# Editing a minibinder against glutathione transferase

Target, glutathione transferase: MTASLKLISHKLCPYVQRAVIALKEKGVPFERIDIDLASKPEWFLKLSPLGKVPVLVVTNDRGEVALFESNVICEYIEETQGGAKLHPADPLKRAEHRAWMEFGSAILGDLWGLETTTDPATFDSKRQALVSKFARVEAALGAGPFFSGAQFSLVDAVFAPIFRYFDLFDELTEHGIFRDVPKVSAWRADLAKRPSVRSAVGADYPQLLRAFLVRHDAHLLKLAA

Starting minibinder: RAEEMERVFGKYEFSDKELEEKFRKESEEAAEIEDDEEYERRKKELDEEMNQAEKVQMFGMRR

Here is the predicted structure of the unmutated complex.
Amino acid sequence: MTASLKLISHKLCPYVQRAVIALKEKGVPFERIDIDLASKPEWFLKLSPLGKVPVLVVTNDRGEVALFESNVICEYIEETQGGAKLHPADPLKRAEHRAWMEFGSAILGDLWGLETTTDPATFDSKRQALVSKFARVEAALGAGPFFSGAQFSLVDAVFAPIFRYFDLFDELTEHGIFRDVPKVSAWRADLAKRPSVRSAVGADYPQLLRAFLVRHDAHLLKLAA
Amino acid sequence: RAEEMERVFGKYEFSDKELEEKFRKESEEAAEIEDDEEYERRKKELDEEMNQAEKVQMFGMRR
Repeated sequence: MTASLKLISHKLCPYVQRAVIALKEKGVPFERIDIDLASKPEWFLKLSPLGKVPVLVVTNDRGEVALFESNVICEYIEETQGGAKLHPADPLKRAEHRAWMEFGSAILGDLWGLETTTDPATFDSKRQALVSKFARVEAALGAGPFFSGAQFSLVDAVFAPIFRYFDLFDELTEHGIFRDVPKVSAWRADLAKRPSVRSAVGADYPQLLRAFLVRHDAHLLKLAA
Repeated sequence: RAEEMERVFGKYEFSDKELEEKFRKESEEAAEIEDDEEYERRKKELDEEMNQAEKVQMFGMRR
């Protein structure tokens, strides 16, 4: 009996995008349900008492399981669904890919600070932290087009949502974050072409991200003036 | 001070109404601080706490 998959989502959440990209790369049908994280519905809180997205709801004839943590959800998809393999077969290489997936989460932490701060010094501190982290990514990248060569992997699914932020940020300012990382820049460009990445968000994503920056009175917007 | 703390508080959205009321009250109390250095320290502290709370609420991120 084939399990049904429901992904509880938010339109701006980069962690949700990881799961969407993985599902699309595997060719897996799923239902996407967007919620308002500032006004979480009661049915969601019963399903996920911690109130976080993404949540993958797996339903079969034995019942329903709510799986949380975006990287855990991606691993479940990789382990249980057919289609293209998104991890290398070698266990040491696979462990290294998982480490880079966690590194992507650390980058998202710096991005939260960069995009929400009103303070120029905090902005520059987060910008410098991102420069440093992308330098480490640059040293790890090979010839491309993807993180580990020709085959799309979960590391790519993790990093594509990170790069999507910069589609807007590049329009706002010359932040310099990618100045000295040509392999990262090439990787970003290659990921932007991937159908799973392009379709992971709706057409309203840039408008919603800009509204988020406006609400936070972000320093990033003041640089655009 | 009251206008400034209202703007700081207004940057954030909280789904937990008890948490929202807690931060509202703390913001109002901070606006009553007379010492300039203490006020600036408390304002920064509250802004950081509210920022982190929204981060956790929206994305479940811890840093």

All structures and binding changes described here came from computational prediction, not from laboratory measurement.

## Mutant 1

The starting design was the first reference, the running best on which edits were made. This mutant had asparagine in place of loop residue Phe14, which grazed target Ala38, and isoleucine in place of Met58, which lay against target Leu37 and Phe212 from helix 3.

Predicted affinity fell sharply, and no reliable binding mode emerged. Branched isoleucine may have fitted less well than flexible methionine, or the loop may have needed its aromatic ring.

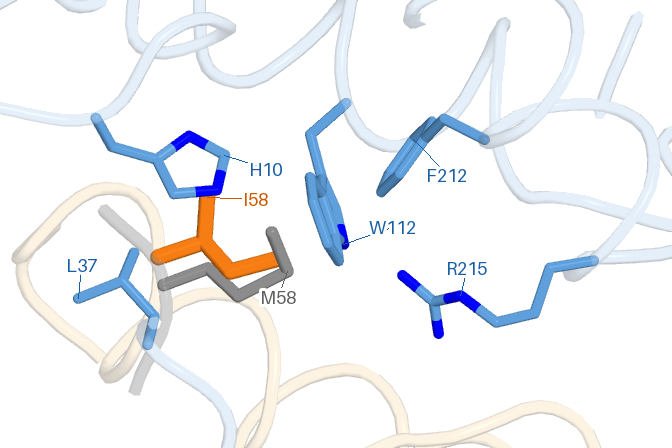
Isoleucine in place of Met58 near target Leu37, Trp112 and Phe212, with the old side chain gray, the new one orange and the target blue. Only one of the repeated predictions is pictured each time, with dashes for its possible hydrogen bonds; only those that persist from model to model count as bonds in the text.

## Mutant 2

Histidine went in place of Arg7, in helix 1, which had no consistent target contact. Lysine went in place of loop residue Glu13, which touched target Ala38 and formed a salt bridge with target Arg215.

The mutant was predicted to bind better and became the reference. His7 hydrogen-bonded to target Asp217, while Lys13 kept the old neighbors but set a positive charge beside Arg215. The new bond may have outweighed that repulsion.

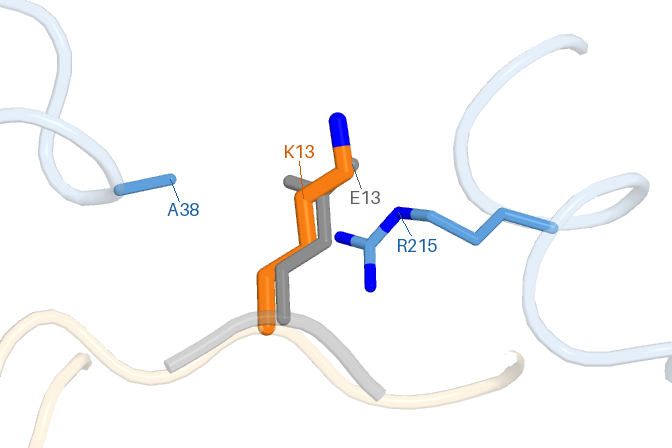
Lysine in place of Glu13, with target Ala38 and Arg215.

## Mutant 3

Threonine was put in place of Lys11, in helix 1, which touched target Thr118 and His216 and hydrogen-bonded through its backbone to target Arg215. Isoleucine was put in place of loop residue Ser15, a hydrogen-bond partner of target Lys40.

The pair was computed to be strongly unfavorable, leaving the binder's placement uncertain. Threonine probably lacked lysine's reach, and isoleucine had no hydroxyl to offer.

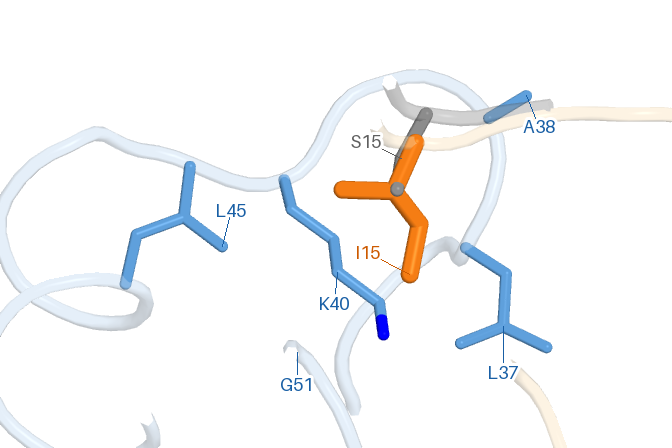
Isoleucine in place of Ser15, near target Ala38 and Lys40.

## Mutant 4

This mutant had arginine in place of Lys11, alanine in place of Lys55, tryptophan in place of Phe59 and leucine in place of Met61. In helix 3, Lys55 had touched target Trp112, and Phe59 target Pro14, Tyr15 and Trp112. Met61, in the following loop, had no persistent partner.

Predicted affinity rose, making this the reference. Arg11 added hydrogen bonds to the backbone of target Thr116 and His216, and Ala55 still met Trp112. Trp59 extended its contacts to target His10, Leu12, Cys13 and Leu37, while Leu61 reached target Tyr15, Gly109 and Trp112. Fuller nonpolar packing and the added bonds plausibly helped, though no edit was isolated.

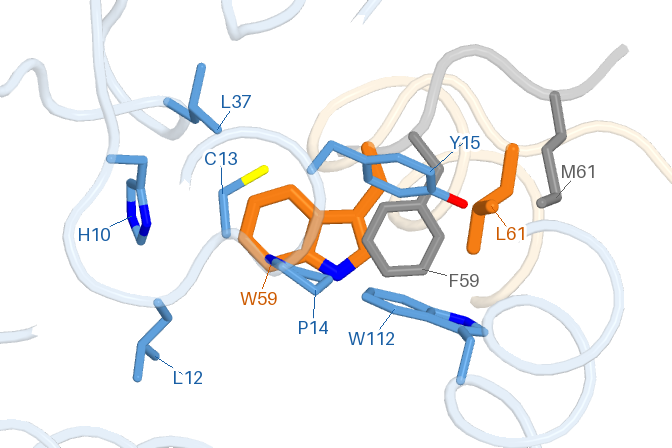
Tryptophan in place of Phe59 and leucine in place of Met61, with target Pro14, Tyr15 and Trp112.

## Mutant 5

Helix 3 received arginine in place of Asn51, which hydrogen-bonded to target Trp112 and Thr116, and leucine in place of Ala55, which also adjoined Trp112.

The mutant scored far below the reference in the prediction, with no dependable complex. Arginine may have been too long for asparagine's bonds. Bulk alone at position 55 seemed a weaker explanation, since lysine had fitted there.

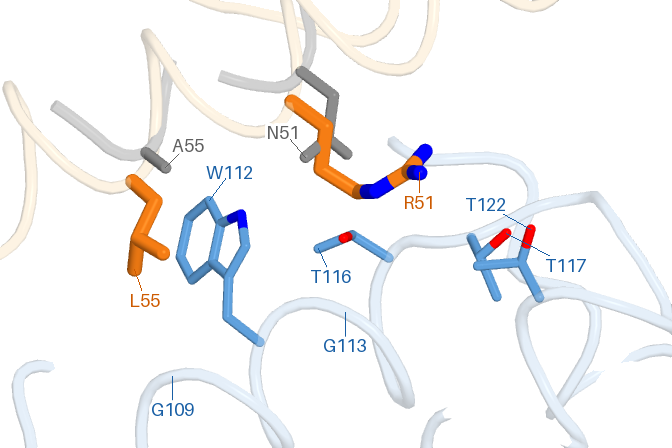
Arginine in place of Asn51 and leucine in place of Ala55, near target Trp112 and Thr116.

## Mutant 6

The binder's loop took tyrosine in place of Phe14 and threonine in place of Ser15. Both old residues bordered target Ala38, Phe14 only marginally.

These edits were predicted to diminish binding. Tyr14 remained peripheral, and Thr15 leaned on target Lys40. Binder Met58 traded target Trp112 for Ala38, and Trp59 traded target Pro14 and Tyr15 for Phe212, suggesting that small loop changes had disturbed the packing of helix 3.

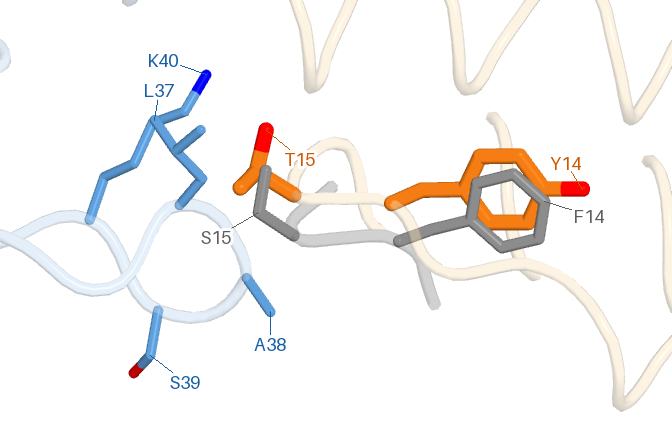
Tyrosine in place of Phe14 and threonine in place of Ser15, beside target Ala38 and Lys40.

## Mutant 7

Two starting residues returned: glutamate in place of Lys13, beside target Ala38 and Arg215, and phenylalanine in place of the broadly packed Trp59.

The mutant was predicted to bind worse. Glu13 regained its salt bridge, but Phe59 touched only target Trp112, and binder Leu61 lost target Gly109. The lost packing apparently mattered more than the restored charge pair.

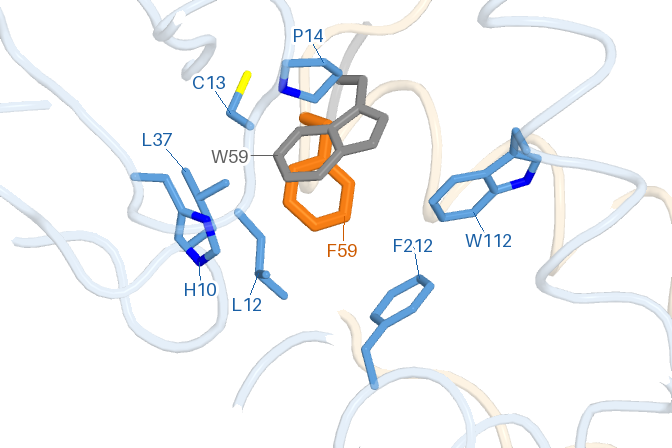
Phenylalanine in place of Trp59, with target Pro14, Leu37 and Trp112.

## Mutant 8

Lysine went in place of the terminal Arg1, and alanine in place of Ser27 in helix 2. Neither old residue had engaged the target consistently.

The edits were predicted to boost binding, and the mutant became the reference. Neither new residue engaged the target either, but binder Ser15 gained a hydrogen bond to the backbone of target Lys40. Alanine may have steadied its helix; the contacts gave no direct explanation.

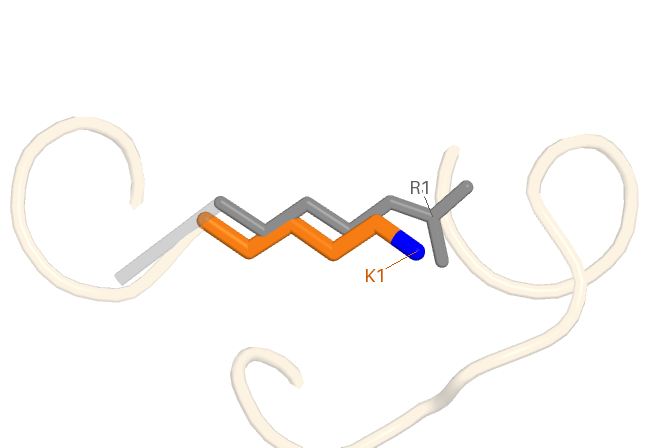
Lysine in place of Arg1, with no target residue close enough to draw.

## Mutant 9

This mutant carried tryptophan in place of Gly10, which brushed target Arg215 from helix 1, and isoleucine in place of Trp59, which rested against target Cys13, Pro14, Tyr15 and Trp112.

Predicted affinity fell steeply, and the model found no convincing fit. A large ring may have crowded position 10, while isoleucine probably underfilled the space at 59.

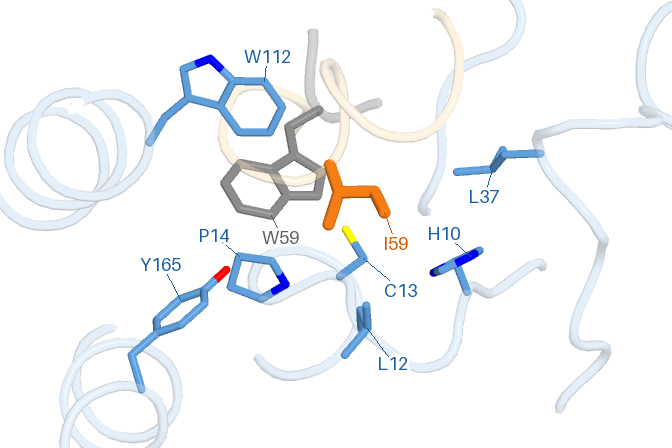
Isoleucine in place of Trp59, near target Cys13, Pro14 and Trp112.

## Mutant 10

Arginine stood in place of Lys25, in helix 2, and histidine in place of Val56, in helix 3. Neither original had a regular target partner.

Predicted binding was essentially unchanged, and the reference was kept. The new residues also stayed clear of the target. Binder Ser15 lost its bond to the target Lys40 backbone, which therefore seemed dispensable.

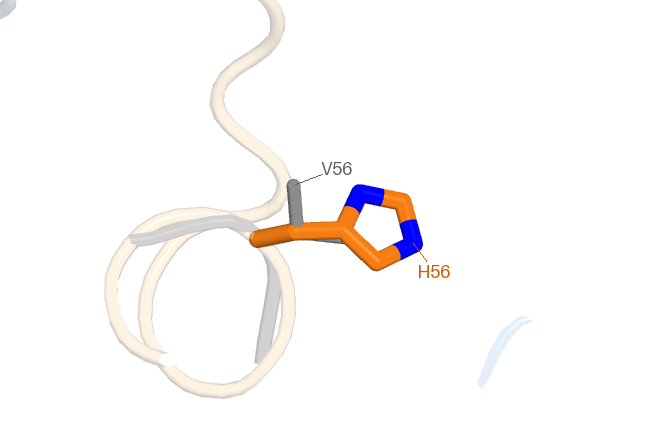
Histidine in place of Val56, with no target residue within drawing range.

## Mutant 11

The edits were alanine in place of Glu3, in helix 1, and glycine in place of Ala31, in helix 2, both positions without lasting target contacts.

They were computed to be highly unfavorable, and no trustworthy arrangement resulted. Interface contacts did not explain this, but glycine tends to destabilize helices and may have loosened the fold.

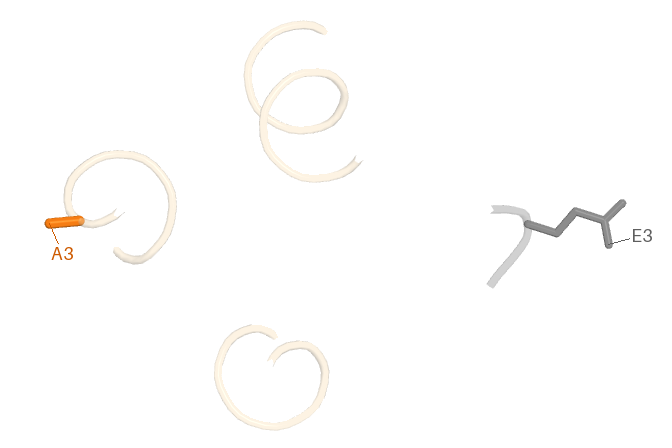
Alanine in place of Glu3, overlaid on the reference pose, with no target residue nearby.

## Mutant 12

The loop received leucine in place of Tyr12, which touched target His216, and arginine in place of Lys13, next to target Arg215. Helix 3 received glutamine in place of the hydrogen-bonding Asn51 and alanine in place of Met58, then against target Leu37 and Trp112.

The mutant was predicted to bind much worse, without a well-defined position on the target. Reduced packing at 12 and 58, or overextended polar groups at 13 and 51, could have been responsible.

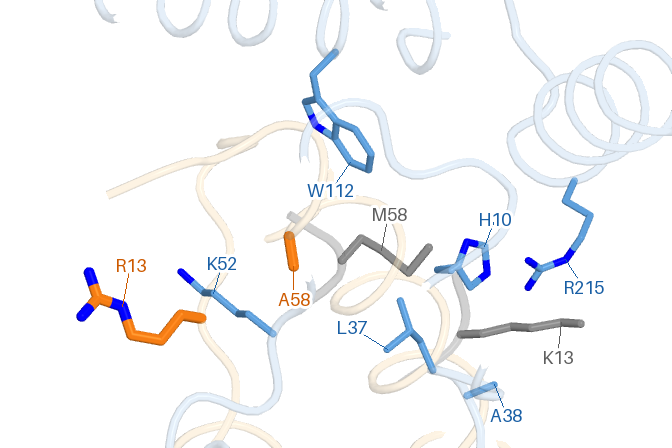
Alanine in place of Met58 and arginine in place of Lys13, with target Leu37, Trp112 and Arg215.

## Mutant 13

This mutant had lysine in place of His7, glutamate in place of Arg11, tyrosine in place of Asn51 and serine in place of Trp59. The first three had hydrogen-bonded to the target, at Asp217, Thr116 and His216, and Trp112 and Thr116, respectively. Trp59 had supplied nonpolar packing.

Computed affinity fell drastically, and the docking became unreliable. Glutamate could not donate arginine's hydrogen bonds and serine probably left a cavity, but the individual costs were unresolved.

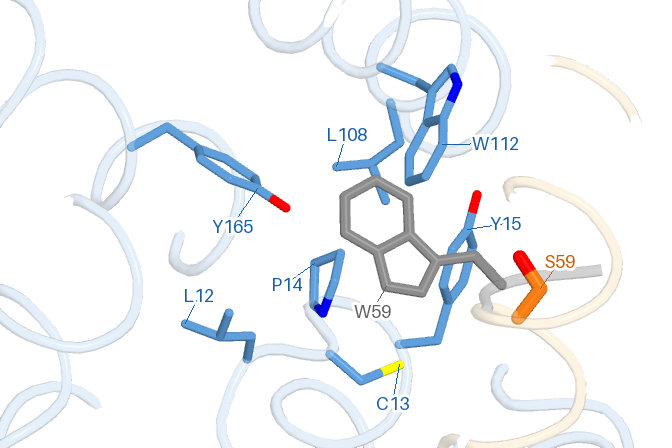
Serine in place of Trp59, overlaid on the reference pose near target Pro14, Tyr15 and Trp112.

## Mutant 14

Tyrosine was put in place of Trp59, which spanned target Cys13 to Tyr15 and Trp112, and isoleucine in place of Leu61, which touched target Gly109 and Trp112.

The prediction scored this mutant below the reference. Tyr59 kept those partners and added target Leu12, but Ile61 touched only target Tyr15. Binder Asn51 gained a backbone bond to Trp112, while Ser15 lost its bond to the target Lys40 backbone. The smaller ring or the shift at 61 may have weakened packing.

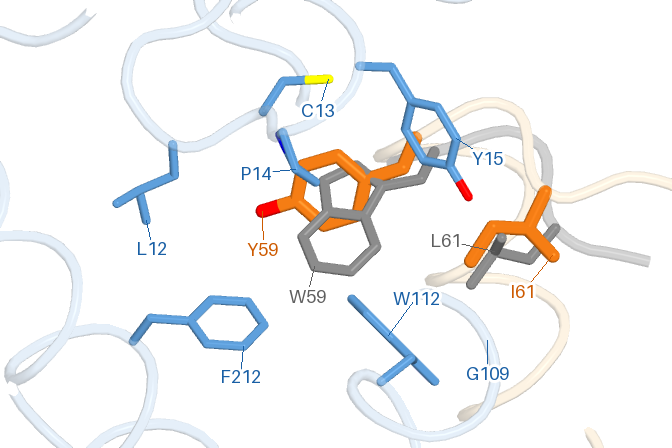
Tyrosine in place of Trp59 and isoleucine in place of Leu61, with target Tyr15, Gly109 and Trp112.

## Mutant 15

Lysine went in place of both Ala2, in helix 1, and Glu20, in helix 2, neither of which reliably touched the target.

Predicted affinity fell. The lysines found no stable partners. Binder Ser15 again lost its bond to the target Lys40 backbone, but mutant 10 had tolerated that, so the contacts left the decline unexplained.

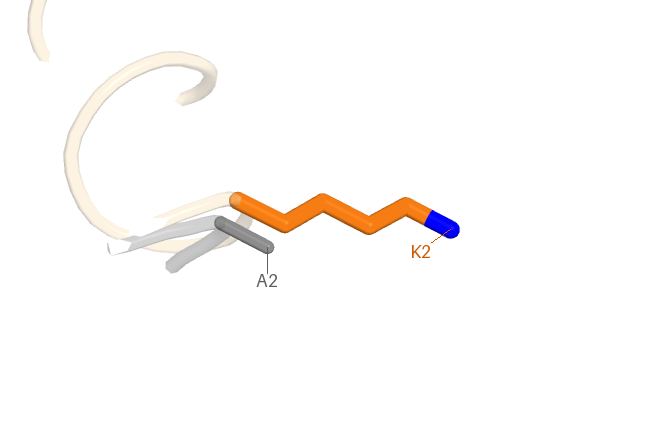
Lysine in place of Ala2, with no target residue near enough to show.

## Mutant 16

The edits were glutamine in place of Lys13, aspartate in place of Glu54, alanine in place of Met58 and lysine in place of Leu61. Lys13 had flanked target Arg215, and Glu54, in helix 3, had made a salt bridge to it and a hydrogen bond to target His216. Glu54, Met58 and Leu61 had all touched target Trp112.

The set was predicted to diminish binding severely, yielding no credible complex. Aspartate may have fallen short of its partners, while alanine and lysine probably eroded the nonpolar packing.

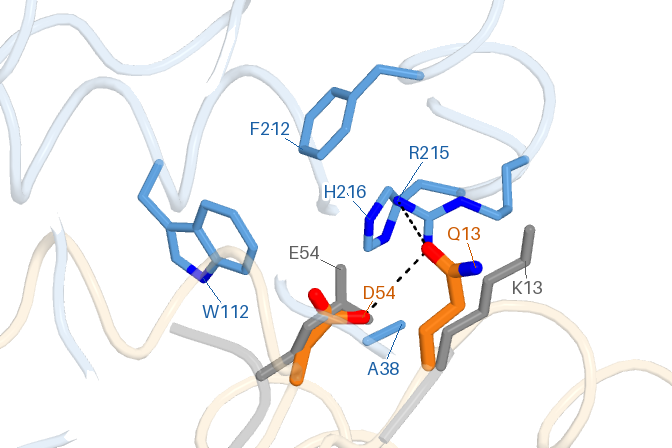
Aspartate in place of Glu54 and glutamine in place of Lys13, with target Trp112, Arg215 and His216.

## What the predictions favored

Mutant 8, carrying the edits of mutants 2 and 4 as well as its own, was the best design. Its interface was confidently modelled, and it was predicted to bind far better than the start.

Final minibinder: KAEEMEHVFGRYKFSDKELEEKFRKEAEEAAEIEDDEEYERRKKELDEEMNQAEAVQMWGLRR

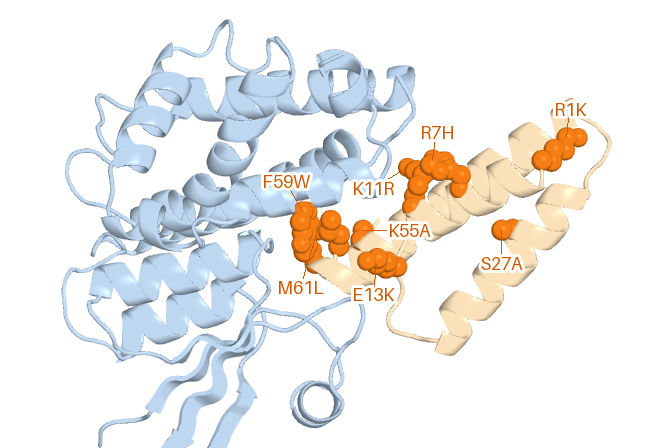
The final complex, with the target pale blue, the binder pale orange and side chains that differ from the start as orange spheres.

The predictions favored nonpolar packing around target Trp112: a large aromatic at binder position 59, preferably tryptophan, reaching target Cys13 to Tyr15, flanked by Met58 and Leu61, with alanine sufficient at 55. Polar contacts bordered this patch. Asn51 bonded to target Trp112 and Thr116, Glu54 to target Arg215 and His216, Arg11 to the target backbone and His7 to target Asp217. The binder's loop added aromatic Tyr12 against target His216 and small, polar Ser15 beside target Lys40; position 13 did not need a salt bridge.

Because edits came in groups, these preferences remained inferences. The predictions argued against shrinking positions 58 and 59, lengthening Asn51, shortening Glu54, putting short or acidic residues at 11, branching at 15, and adding bulk at 10 or glycine within helix 2.